A nanobody against the urease accessory protein UreE

A leucine on a strand of the target was the most distinctive residue of this site: it offered a nonpolar surface for packing, while its backbone hydrogen-bonded to the backbone of the binder's CDR3 loop. The target was the urease accessory protein UreE from Alphaproteobacteria, and the binder was a nanobody of 120 residues. All structures and binding outcomes here were computed, and none was observed in an experiment.

Target sequence: MMITLEFEARFLRRKRMLTDCGLPFIVDLPETVSLDAGDAFLLDDGRRVIVRAAAEPVVEIRHKNLAKIAWHIGNRHTPCEIRQDYLVIRRDHVLEDLLVRLGTTLAIAEAPFNPEGGAYGVGRTHGHAH

Starting nanobody, numbered sequentially rather than by an antibody scheme: EVQLVESGGGLVQPGGSLRLSCTTSTSLSSISRVGWYRQAPGKQRELVASISSLGPTYYADSMKGRFTISRDNARNTVFLEMNNLTTEDTAVYYCNAKIFKARGPSYDYWGQGTQVTVSS

Backbone model:
């Protein structure tokens, strides 16, 4: 079974959920977990629910000095996906205005958002907690 | 219960390469993530790389470009290819398997580890 979730919806502790096909299930965890695309939940009945990243409004950010731009984004604790030649954030008109003033080129897209596990990735059970 | 058996460790010269293997006692499709961790003497255990049940991978920043994690579902085996090794890579390498539950704490399984020593 599959569940397709935008980034904000992939932070879970206690919630009633629906799979993509409409099957209800409950998430009830001892602490908040940040899910990655490809993660699977084991249900009490032995069935598995696999997480997919939904396409959502994002901004692709290009600049000759991406490291400098990533530093500014990280300083604001904004989740950021790092690609080979551009960065990605979710739409944020305040931060987008700042990025334009820093000389970036912005492109709006609908795409899955899978940010780096930096400051906002703390607390995931994946790797970062061990 | 999931049992994990690591192999492929050993002594290698700087600049060399090794491939670590982690064989699981259950199907890889039933495991949410398989990861490689390492622990050097006097240091905390740290994540090296992980691979999820659908195939997406994650690498610690210091390992990007040198290490590659992959899986062979038919053999229930996850590999870590380590290239351009330095003495800083000397550690015991552990395989880890996580099964995320929708309710309650995750299952978390560890192997016994395999020693990697990089020295001339």
């Amino acid at each position: 079974m599959m569940i397709t979730l935008e980034f904000e919806a992939r932070f879970l502790r206690r919630k009633r959920m629906l799979t993509d096909c409409g099957l209800p299930f409950i998430v009830d965890l001892p602490e908040t977990v940040s899910l990655d695309a490809g993660d699977a939940f084991l249900l009490d009945d032995g069935r598995r629910v696999i997480v997919r990243a939904a396409a959502e409004p994002v901004v692709e950010i290009r600049h000759k000095n991406l490291a400098k731009i990533a530093w500014h984004i990280g300083n604001r604790h904004t989740p950021c996906e790092i690609r080979q030649d551009y960065l990605v954030i979710r739409r944020d008109h305040v931060l987008e205005d700042l990025l334009v003033r820093l000389g970036t080129t912005l492109a709006i897209a609908e795409a899955p958002f899978n940010p780096e596990g930096g400051a906002y990735g703390v607390g995931r059970t994946h790797g970062h907690a061990h | 219960e999931v049992q994990l058996v690591e192999s492929g460790g050993g002594l290698v010269q700087p600049g060399g390469s090794l491939r670590l293997s982690c064989t699981t006692s259950t199907s890889l499709s039933s495991i949410s993530r398989v990861g490689w961790y390492r622990q050097a003497p006097g240091k905390q255990r740290e994540l090296v790389a992980s691979i999820s049940s659908l195939g997406p991978t994650y690498y610690a920043d210091s390992m990007k470009g040198r290490f590659t994690i992959s899986r062979d579902n038919a053999r229930n085996t996850v590999f870590l290819e380590m290239n351009n090794l330095t003495t800083e890579d000397t550690a015991v390498y552990y395989c880890n398997a996580k099964i995320f539950k929708a309710r309650g704490p995750s299952y978390d399984y560890w192997g016994q580890g395999t020693q990697v020593t990089v020295s001339s």

At the start, CDR3 lay against target Asp28, Phe41 and Leu42, while CDR1 and CDR2 met the stretch from Asp36 to Ala40, along with Arg48 and Ile50. Each variant was made from the best design so far, called the working design, and compared with it.

The first variant was Leu54Val + Ala102Phe. Leu54 in CDR2 rested on target Gly38 and Ile50; Ala102 in CDR3 lay against Phe41 and made backbone hydrogen bonds with Asp28 and Leu42. The prediction marked it as probably a far worse binder. No reliable bound structure emerged. A phenyl ring may have been too large for the alanine's place, though the shorter valine could also have cost contact.

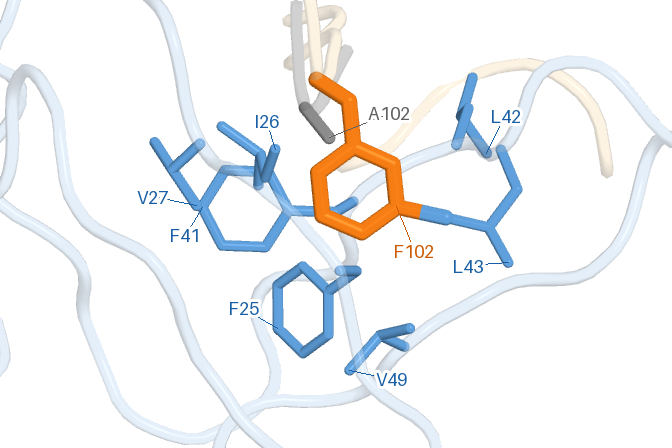
Ala102Phe near target Val27, Phe41 and Leu42, with the old side chain gray, the new one orange and target residues blue. In every panel, a dashed line is a polar contact in that particular model; a bond that most other predictions lack is treated as absent in the text.

Arg103Ile + Gly104Pro altered CDR3, where Arg103 lay against target Asp28 and formed a salt bridge with Asp44, and Gly104 bonded to Asp28 backbone to backbone. With these changes in place, the binder was predicted to fall far short of the working design. It could not be placed with confidence. Proline lacks an amide hydrogen and restricts the backbone, so it may have broken the pairing, while isoleucine could not keep the salt bridge.

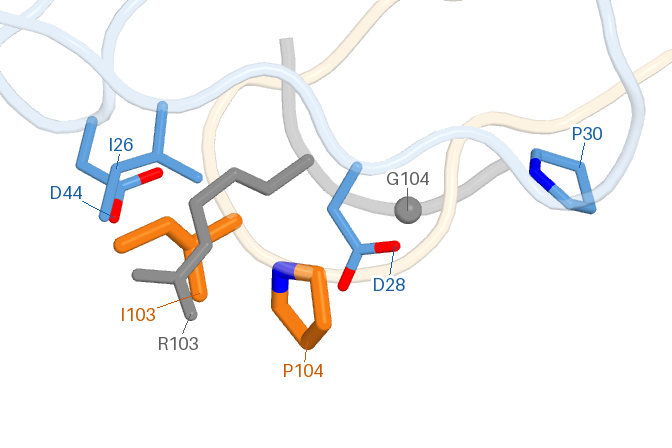
Arg103Ile + Gly104Pro with target Ile26, Asp28, Pro30 and Asp44.

Arg103Lys + Gly104Ser replaced the same partners of target Asp28 and Asp44. The variant's modelled affinity appeared lower than the working design's. Its position on the target was again uncertain. Because lysine kept the positive charge, the loss suggested that arginine's shape, glycine's backbone freedom or both mattered.

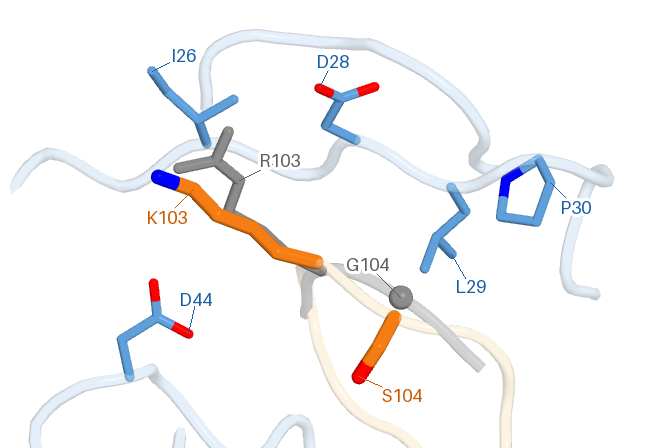
Arg103Lys + Gly104Ser with target Ile26, Asp28, Pro30 and Asp44.

Ser29Asp put an acid in CDR1, where the serine only grazed target Arg48. In the calculation it left affinity about unchanged, and it was not kept. The aspartate also just brushed the arginine, apparently too loosely to form a useful salt bridge.

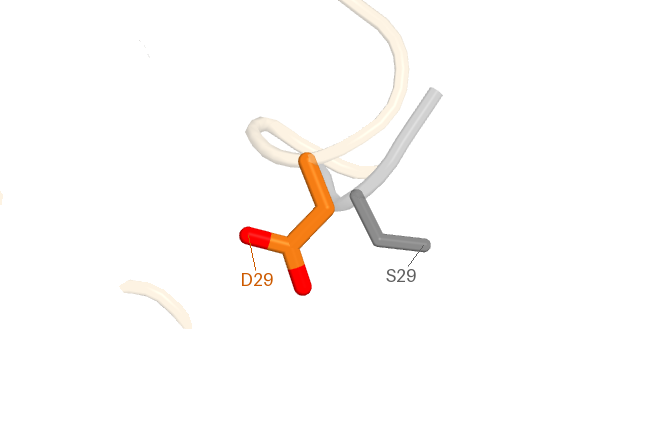
Ser29Asp, with no target residue near enough to be drawn.

In Leu54Phe + Asp108Asn, the old leucine touched target Gly38 and Ile50, whereas Asp108 in CDR3 had no lasting contact. The computed verdict was essentially no change, and the starting sequence remained the working design. Phe54 kept Ile50 but left Gly38, and Asn108 stayed free. Binder Ser52 gained a hydrogen bond to target Asp39, while Ser30 and Ser53 lost theirs to Arg48 and Gly38, so gains and losses may have cancelled.

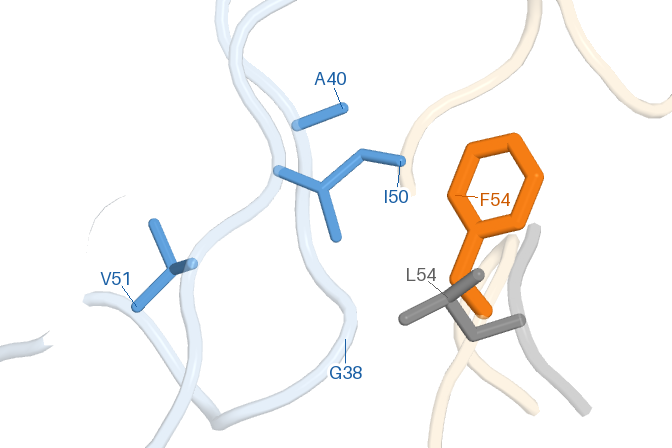
Leu54Phe with target Gly38, Ala40, Ile50 and Val51.

Pro56Ile + Phe100Ile involved both CDR2 and CDR3. Pro56 scarcely reached target Ala37; Phe100 lay on Asp39 and paired with the backbone of Leu42. If tested, this variant would be expected to come out ahead, and it became the working design. The binder shifted: Ile56 settled on Ala37, and Ile100 added Phe41 to the old contacts. Binder Ser32 also packed against target Ala40, and Ser53 gained a backbone bond with Gly38. The branched side chains plausibly fitted these nonpolar surfaces more closely, but neither change was tried alone.

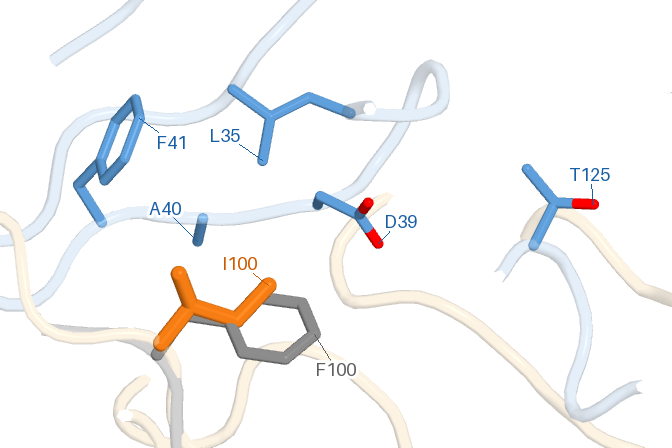
Phe100Ile with target Leu35, Asp39, Ala40 and Phe41.

Lys98Arg + Ser106Arg changed CDR3 residues that had no persistent target contact. The prediction read as a probably neutral change, and the pair was set aside. Arg98 found no partner and Arg106 skimmed target Val33. Binder Ser53 lost its backbone-to-backbone bond with Gly38, and Arg103 its salt bridge with Asp44, which suggested that neither interaction was decisive.

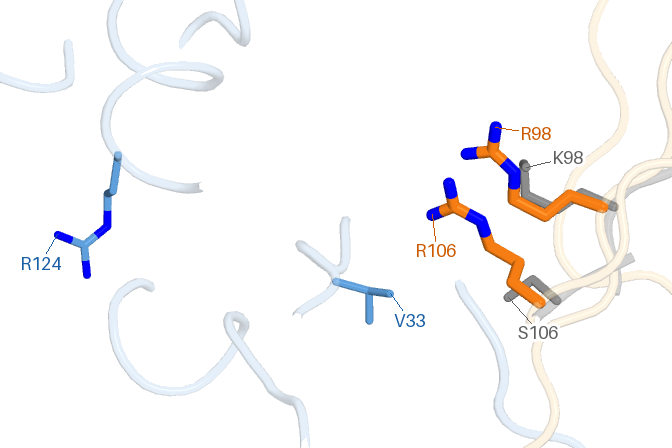
Lys98Arg + Ser106Arg with target Val33 and Arg124.

Pro105Ser replaced a CDR3 proline that lightly touched target Pro30. With the serine in place, the binder outperformed the working design in the prediction, and the change was carried forward. The binder shifted again, bringing Ser105 against Pro30 and Lys101 against target Leu42, although Ile100 came away from Asp39. Removing the proline ring probably let the loop settle more closely along the target.

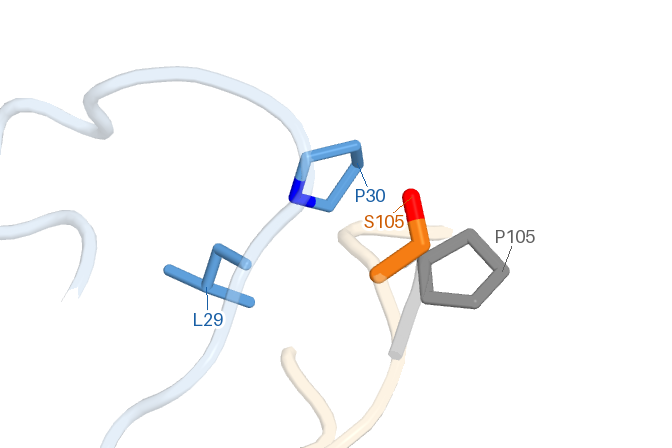
Pro105Ser with target Leu29 and Pro30.

Lys98Arg was then made alone, at a lysine that still held no steady contact. Its predicted affinity seemed about the same as the working design's, which was retained. The arginine likewise engaged nothing, as might be expected of a like-charged exchange outside the contact surface.

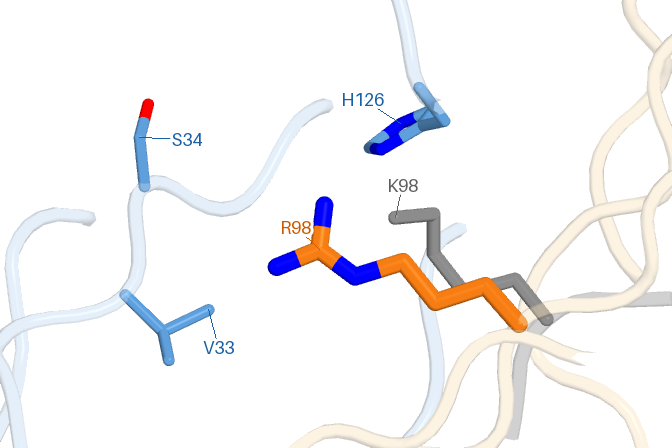
Lys98Arg with target Val33, Ser34 and His126.

Ser29Ile + Ser32Phe made CDR1 more hydrophobic. By now Ser29 lay against target Arg48 and bonded to it through its own backbone, while Ser32 rested on Ala40 and hydrogen-bonded to Asp39 and the Ala40 backbone. The computed effect was a large drop in affinity. Ile29 only brushed Ala40 and Ile50, Phe32 lay on Leu35 and Asp39, and binder Ile100 reached target Leu29. The new packing apparently could not repay the lost hydrogen bonds.

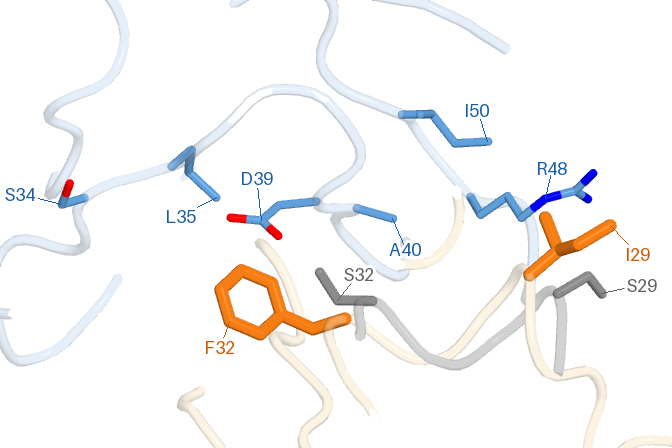
Ser29Ile + Ser32Phe with target Leu35, Asp39, Ala40, Arg48 and Ile50.

Ser53Asn + Lys101Ser changed the CDR2 serine bonded to the backbone of target Gly38 and the CDR3 lysine lying on Leu42. The predicted result for binding was a heavy loss. No dependable complex was obtained, leaving the cause open. Asparagine may have crowded the approach to Gly38, or serine may have been too short to cover Leu42.

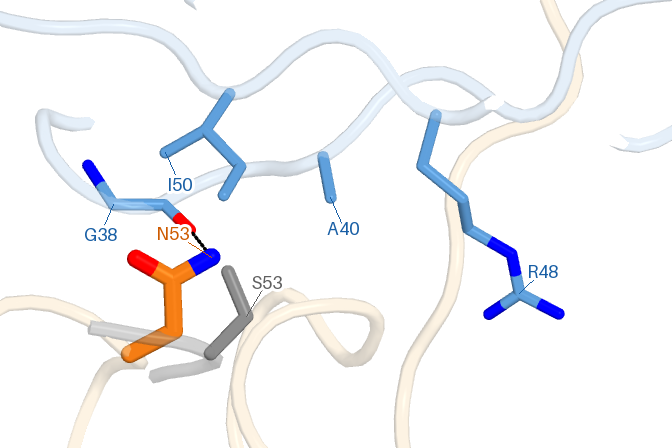
Ser53Asn with target Gly38, Ala40, Arg48 and Ile50.

In Lys101Asn + Arg103Gly, the old lysine rested on target Leu42 and the old arginine, at this stage, on Ile26. In a test, the variant would be expected to finish far behind the working design. Asn101 barely reached Leu29 and Leu42, and Gly103 barely reached Ile26 and Asp28. Binder Ile100 gained target Leu29, but Gly104 lost its bond to Asp28 and Ser105 left Pro30. The long aliphatic stems of lysine and arginine had probably served as nonpolar packing that held the loop down.

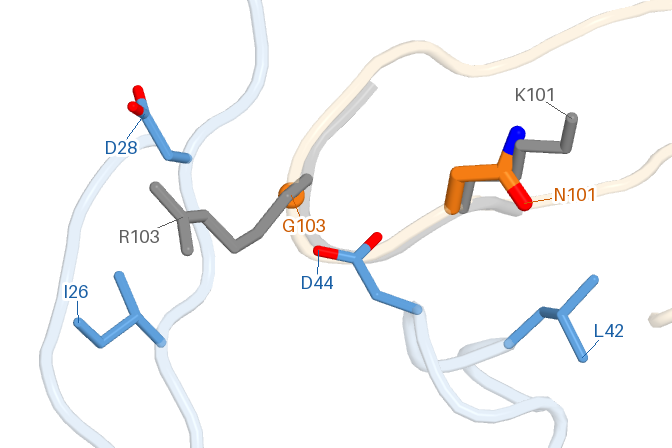
Lys101Asn + Arg103Gly with target Ile26, Asp28, Leu42 and Asp44.

Ala102Arg + Gly104Val replaced the residues paired with the backbone of target Asp28, the alanine also touching Phe41 and Leu42. The calculation labelled it probably a much worse binder. It yielded no trustworthy bound arrangement. As in the earlier variants at these positions, larger side chains may have kept the backbones apart, though neither position was ever changed alone.

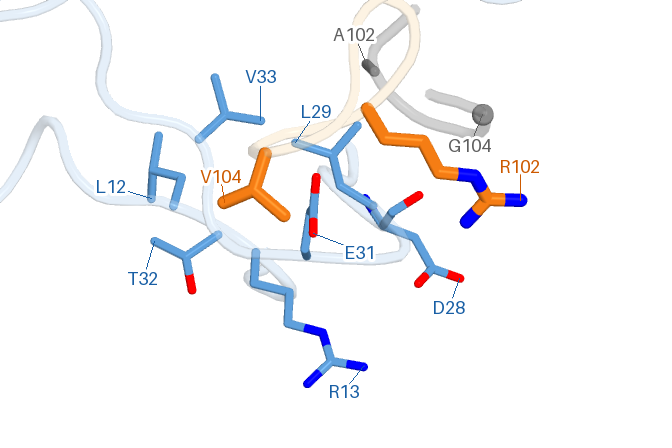
Ala102Arg + Gly104Val laid onto the earlier design's pose, with target Asp28, Leu29, Glu31 and Val33.

Ser106Arg was made alone, at a CDR3 serine without a stable partner. With it in place, the binder was predicted roughly to match the working design, and the serine stayed. Arg106 again grazed target Val33, a nonpolar side chain with little to offer a charged group.

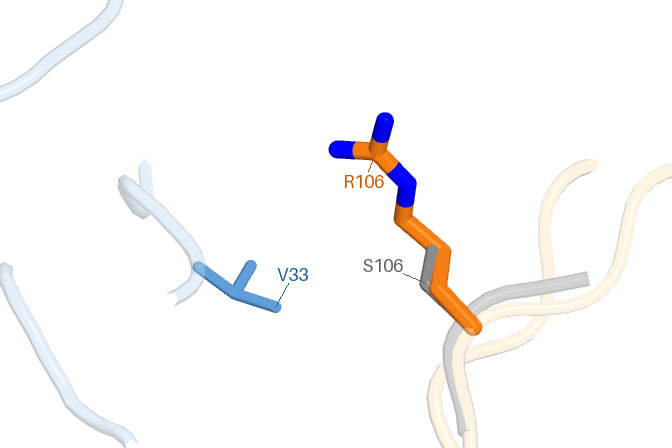
Ser106Arg with target Val33.

Lys98Arg + Ser106Val revisited the CDR3 lysine and serine that lacked steady contacts. The modelled affinity appeared higher than the working design's, and both changes were kept. Arg98 remained unengaged, whereas Val106 packed against target Val33. Since Lys98Arg alone had been neutral, the meeting of the valines was the likely source of the gain.

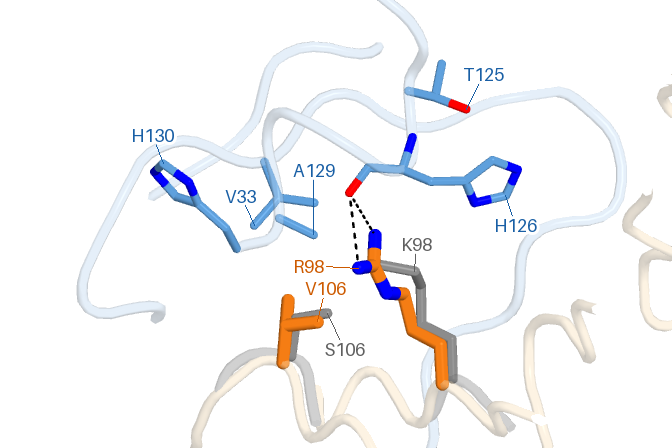
Lys98Arg + Ser106Val with target Val33, Thr125 and His126.

The best design overall carried Pro56Ile + Lys98Arg + Phe100Ile + Pro105Ser + Ser106Val. It was predicted to bind far better than the starting nanobody, with a confidently modelled interface.

Final sequence: EVQLVESGGGLVQPGGSLRLSCTTSTSLSSISRVGWYRQAPGKQRELVASISSLGITYYADSMKGRFTISRDNARNTVFLEMNNLTTEDTAVYYCNARIIKARGSVYDYWGQGTQVTVSS

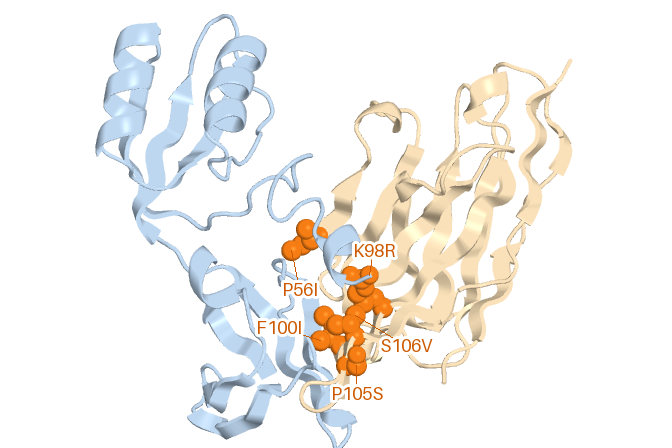
The whole final complex, with the target pale blue, the binder pale orange and side chains that differ from the start as orange spheres.

The predictions favored a CDR3 whose backbone paired with target Leu42 and Asp28 through binder positions 100, 102 and 104. That pairing went best with isoleucine at 100 against target Phe41, small residues at 102 and 104, long side chains at 101 and 103 over target Leu42 and Ile26, and serine rather than proline at 105. In CDR1 and CDR2 they favored serines at 29, 32 and 53, hydrogen-bonded to target Arg48 and the Gly38 to Ala40 stretch. Aliphatic residues at 54, 56 and 106 suited target Ile50, Ala37 and Val33. Binder Arg33, Tyr58 and Ile99 also met target Asp39, Arg124 and Leu42, respectively, but were never varied.

The predictions disfavored variants that enlarged 102 or 104, shortened 101 or 103, or put bulkier groups at 32 or 53, although all of those changes came in pairs. Adding charge at 29 or 106, or exchanging one basic residue for another at 98, brought no predicted benefit by itself.